The target was a MOSC domain-containing protein from Hyphomicrobiales: MTAIAKIISLASFPVKGLSPHPWRTVDLECGETFPFDRQYAVENGPSGFDPASPTHISKMRFIVLARFAELARLQSAFDPETHTLSLYENGKLVCSGDLTKNEGCKAIEAFFDETMRDQLSGPAKVLHAAGHSFSDLSSKRVHLVNAETVRAVGKEMGMDLDPLRFRANLIVEGLPAFAELEWADKKISCGDVNFRFHKRTKRCAAVDVNPATAERDTKITNHLYNTHGHMDLGIYLEVLSDGTLNVGDVIEAH

The starting design was a 63-residue minibinder: MTLEEVRDADEEAEETLNMLTQFKLYNPGASGEIMGAVQSAFGEVMRLNELLAAEEKRAKARQ

The site combined a target loop (T55 to S58), the helix carrying M60 and R61, two strand lysines (K199 and K202), and a patch around A205 and T221. Binder helix 1 made most of the initial contacts, while helix 2 touched target T55 and R61. Nothing was measured in a lab: all structures and outcomes were computed.

## Step 1: R7Q and E14M

With R7Q and E14M, the binder was predicted to bind less avidly. On helix 1, R7 had only grazed target S138, whereas E14 had hydrogen-bonded to target S58 and the K59 backbone. Methionine could not replace those bonds, a plausible cause, but the variant had no reliable placement to inspect.

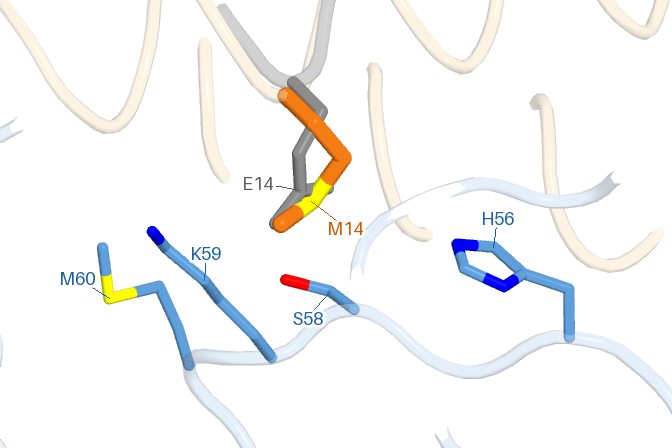
E14M overlaid on the earlier pose near target S58 and K59, with the old side chain gray, the new one orange and target residues blue. Dashes in these pictures mark polar contacts in a single prediction; the text follows the consensus of the predictions, so the two can differ.

## Step 2: E14W and E56K

E14W and E56K, applied to the starting design, yielded a looser binder in the prediction. Bulky tryptophan replaced the hydrogen-bonding glutamate, and the charge reversed at a helix 2 position that had brushed target S138. The modelled complex was too uncertain to show which mattered.

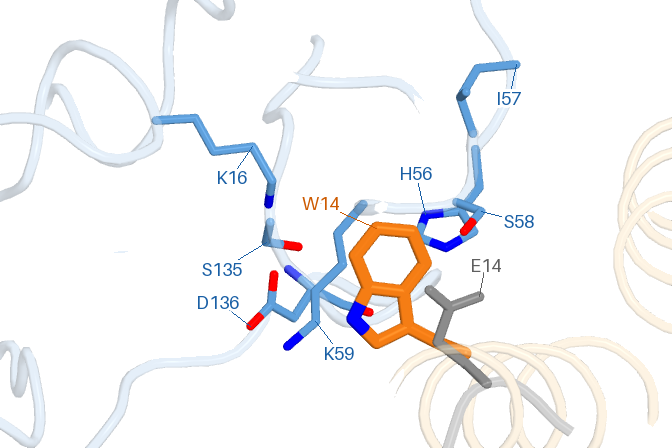
E14W overlaid on the earlier pose near target H56, S58 and D136.

## Step 3: Q22L

Q22L seemed to enhance predicted affinity greatly. On helix 1, glutamine had hydrogen-bonded to target T221 and the A205 backbone. Leucine gave up both bonds yet still rested against both residues, suggesting that this patch preferred a nonpolar partner. Binder N18 also gained a hydrogen bond to target K59. This became the running best.

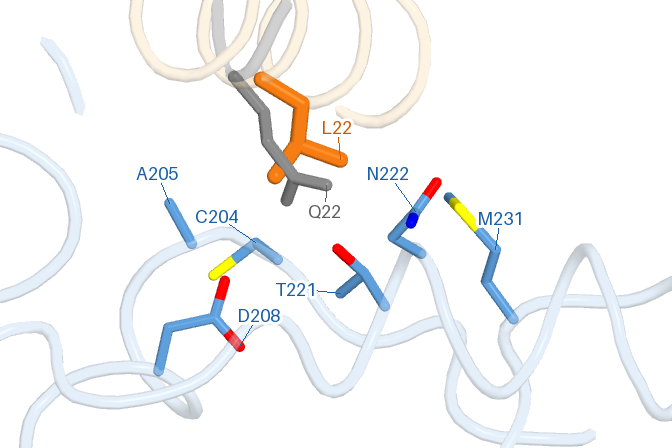
Q22L beside target A205 and T221.

## Step 4: E11K and E15Y

Summary for E11K and E15Y: a large predicted setback. Both helix 1 glutamates had formed salt bridges with target K199, and E15 another with target K202. Removing two acids and adding a positive charge probably suited these lysines poorly, though no dependable binding geometry emerged.

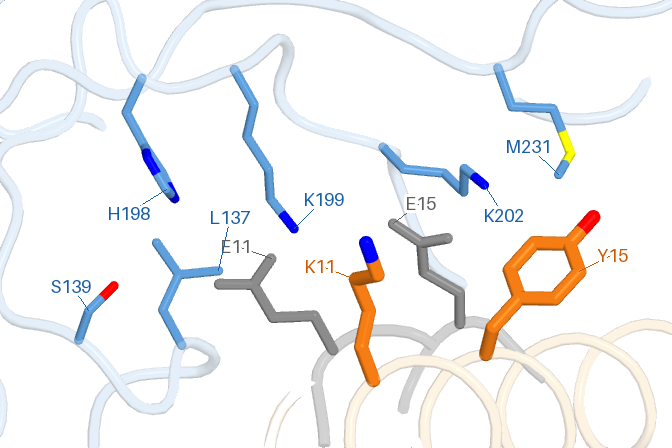
E11K and E15Y with target H198, K199 and K202.

## Step 5: A53M

In silico, the A53M variant's affinity declined relative to the running best. On helix 2, alanine had skimmed target T55 and H56, while methionine reached target I57. New hydrogen bonds formed to target H56 and R61, but helix 1 lost contacts with target L137 and K199. These mixed changes offered no clear explanation.

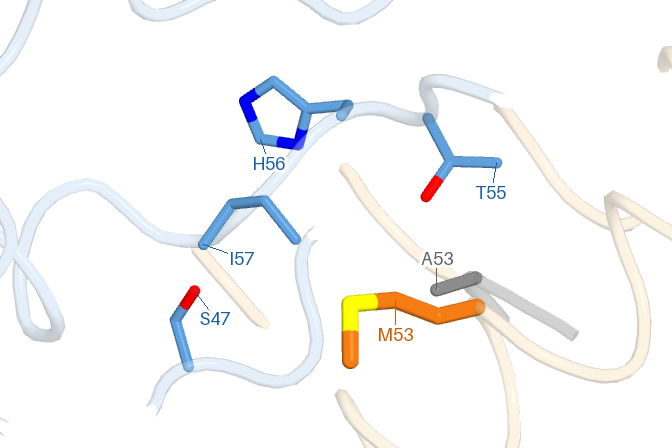
A53M near target T55, H56 and I57.

## Step 6: L17V and N49F

L17V and N49F strengthened modelled binding. Valine kept leucine's contact from helix 1 to target M60. On helix 2, asparagine had touched target S58, and phenylalanine covered H56 as well. The ring's broader surface may have helped, although neither mutation was tried alone. Both were carried forward.

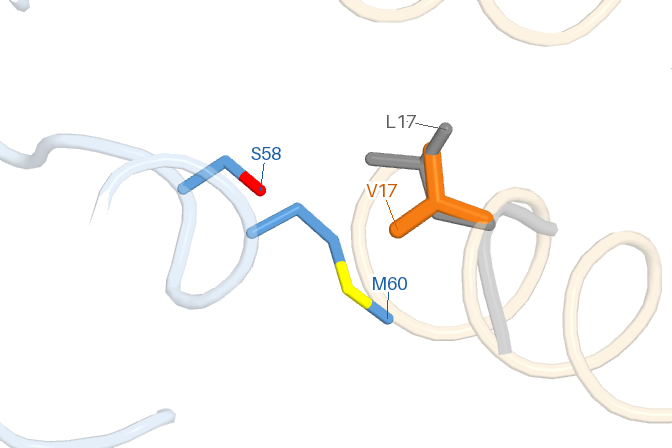
L17V beside target S58 and M60.

## Step 7: L22E and L25E

With L22E and L25E, the binder was expected to bind less avidly. Binder E22 hydrogen-bonded to the target A205 backbone, and position 25 traded contact with target R216 for a salt bridge to K219. Binder Y26, however, lost its bond to target D208. Burying a charge where L22 had sat may have outweighed the new bonds.

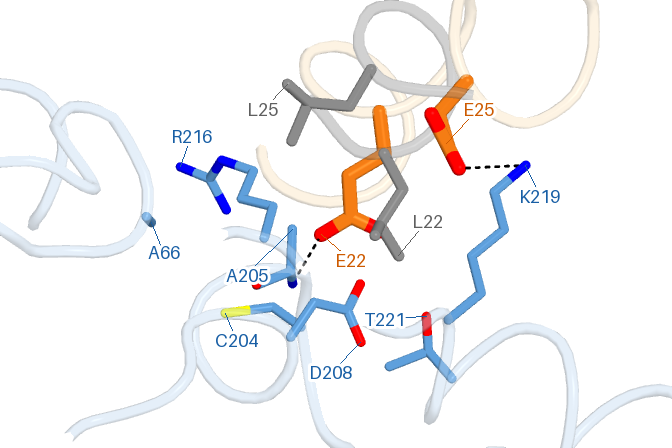
L22E and L25E near target A205, R216 and K219.

## Step 8: E14T and Y26N

E14T and Y26N yielded a much looser binder in the model. E14 had hydrogen-bonded to target H56, S58 and K59, but threonine scarcely reached H56. Y26 had bonded to target D208 and T221, but asparagine bonded only to N222. Both replacements were probably too short for the original partners.

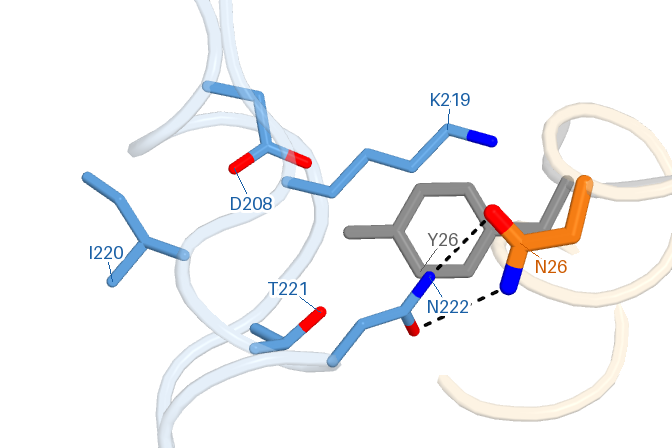
Y26N near target D208, T221 and N222.

## Step 9: E14D and E56Y

E14D and E56Y seemed to diminish predicted affinity sharply. Aspartate kept the charge of E14 but lost its hydrogen bonds, suggesting that reach mattered. Tyrosine still leaned on target T55 but lacked the bond from binder E56 to the target H56 backbone. Either loss could have contributed.

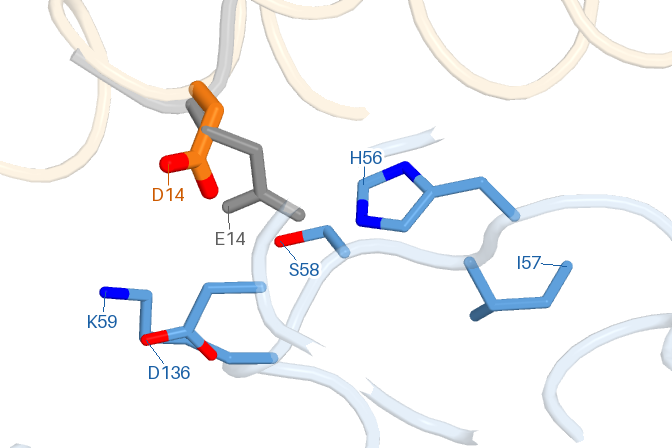
E14D near target H56, S58, K59 and D136.

## Step 10: Y26D

Summary for Y26D: a predicted setback. Tyrosine had lain against target K219 and N222 while hydrogen-bonding to D208 and T221. Aspartate offered only a salt bridge to target K219, apparently too little to replace a ring that supplied both packing and polar contacts.

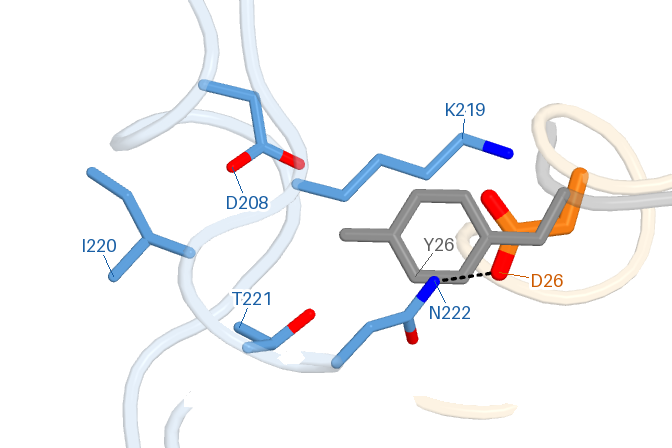
Y26D near target D208, K219 and T221.

## Step 11: E14K and F42V

In silico, affinity with E14K and F42V fell far below the running best. Lysine could not accept the hydrogen bonds that E14 had received from the target, and valine shrank a helix 2 side chain that had touched target M60. Without a trustworthy modelled complex, both explanations remained tentative.

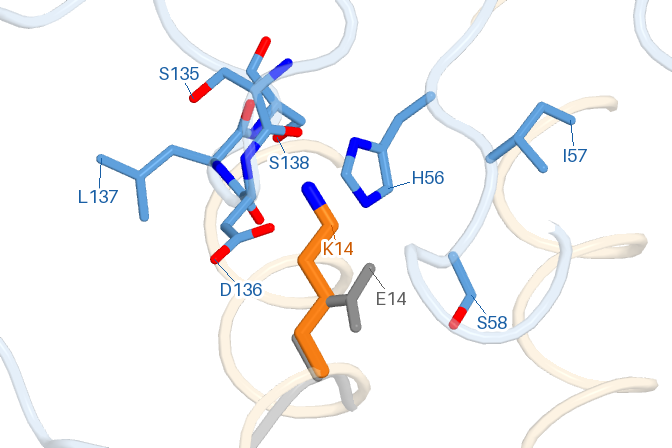
E14K overlaid on the earlier pose near target H56, S58 and D136.

## Step 12: D10Q and T21Y

D10Q and T21Y strengthened predicted binding. On helix 1, glutamine kept aspartate's contacts with target H56 and S138 and added a hydrogen bond to S138. Tyrosine retained threonine's contact with target M60 and extended to R67. Longer reach may have helped at either position, and both mutations entered the running best.

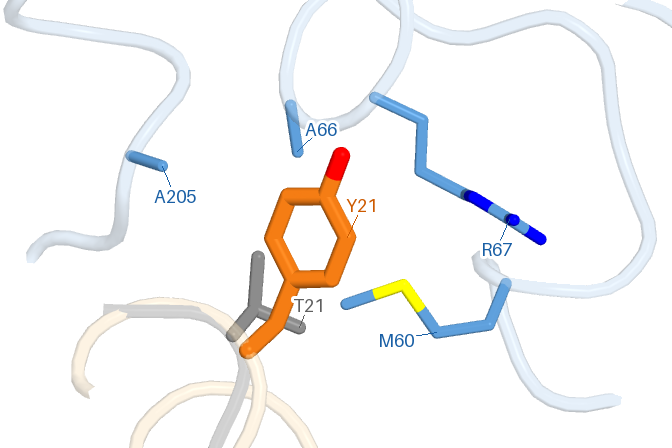
T21Y beside target M60 and R67.

## Step 13: Y21R and L25Y

With Y21R and L25Y, the binder was predicted to bind far less avidly. Arginine still touched target M60 and R67 but brought its positive charge close to that of R67. Repulsion plausibly outweighed the gains at binder position 25, where tyrosine replaced glancing contacts with hydrogen bonds to target R216 and the A66 backbone.

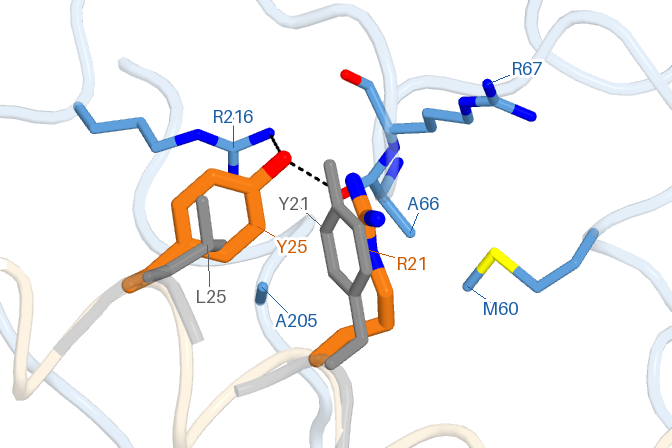
Y21R and L25Y near target A66, R67 and R216.

## Step 14: K57L and K60Y

K57L and K60Y, applied near the end of helix 2, yielded a looser binder in the prediction. Leucine kept the contact with target T55 and added S53, but tyrosine lost the hydrogen bond from binder K60 to the target P54 backbone. That loss was a possible cause.

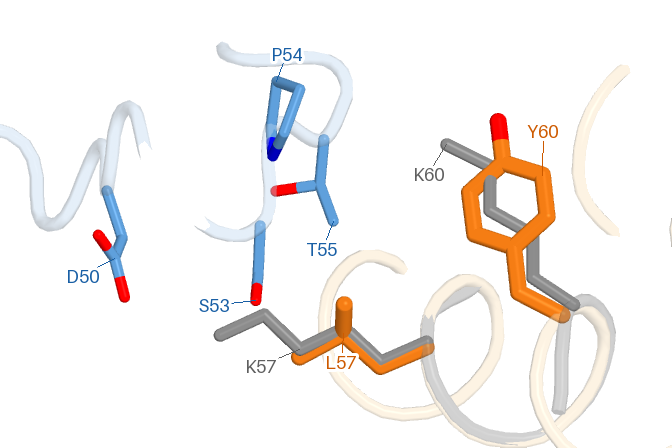
K57L and K60Y beside target S53, P54 and T55.

## Step 15: E56G

E56G seemed to diminish computed affinity greatly. Glutamate had rested on target T55 and bonded to the H56 backbone, whereas glycine made no lasting contact. Binder R7 and Q10 also lost their bonds to target S138. The missing side chain probably released the loop, and glycine's flexibility may have loosened helix 2.

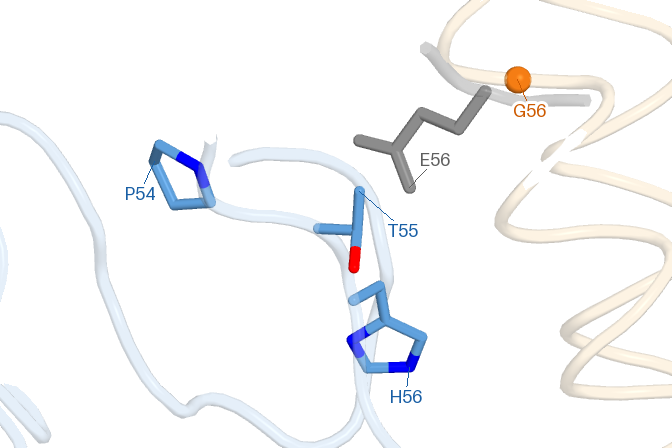
E56G beside target T55 and H56.

## Step 16: E15D and Y21F

Summary for E15D and Y21F: a neutral change in predicted binding. Aspartate lost the salt bridges to target K199 and K202, though it still touched K202. Phenylalanine kept target M60 and R67 and added A66 and A205. The mutations may have been individually harmless or may have offset each other. Neither was kept.

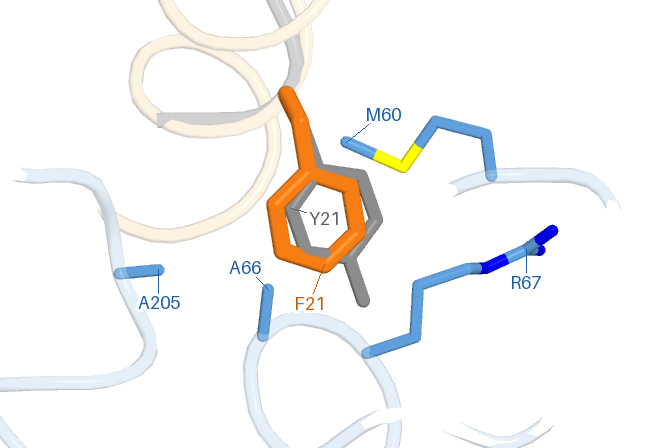
Y21F among target M60, A66, R67 and A205.

## Step 17: M46F and E56G

In silico, affinity with M46F and E56G declined steeply. On helix 2, phenylalanine met the same target residues as methionine (S58, M60 and R61), while glycine again lost target T55 and H56. Binder E50 also lost its salt bridge to target R61. Since E56G alone had been very costly, it could account for this result.

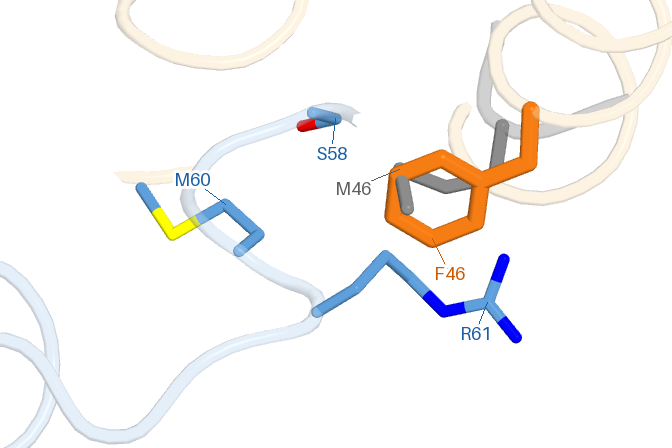
M46F beside target S58, M60 and R61.

## The final design and the target's preferences

The best design carried D10Q, L17V, T21Y, Q22L and N49F and was predicted to bind far better than the start: MTLEEVRDAQEEAEETVNMLYLFKLYNPGASGEIMGAVQSAFGEVMRLFELLAAEEKRAKARQ

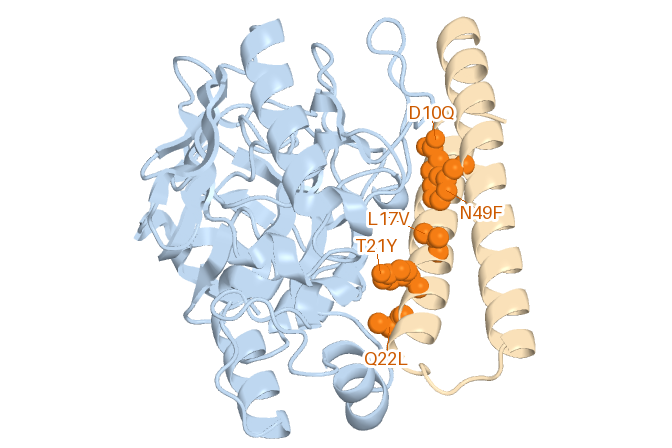
The final complex, with the target pale blue, the binder pale orange and side chains that differ from the start as orange spheres.

On binder helix 1, the predictions favored nonpolar leucine at 22 against target A205 and T221, the only gain traced to a single mutation. They also favored tyrosine at 26, reaching target D208. Paired mutations pointed to glutamate at 14 for target H56, S58 and K59, acids at 11 and 15 facing target K199 and K202, and an aromatic ring at 21 against target M60 and R67.

On helix 2, the predictions favored glutamate at 56 beside target T55 and H56 and, less certainly, lysine at 60. Binder Q10, V17 and F49 belonged to favorable pairs, but their separate contributions were unknown.

The changes to avoid, by these predictions, were glycine at binder position 56, methionine at 53 and a short polar residue at 26. Replacing E14, putting a positive charge at 11 or 21, or putting an acid at 22 also fared poorly, though always alongside another mutation.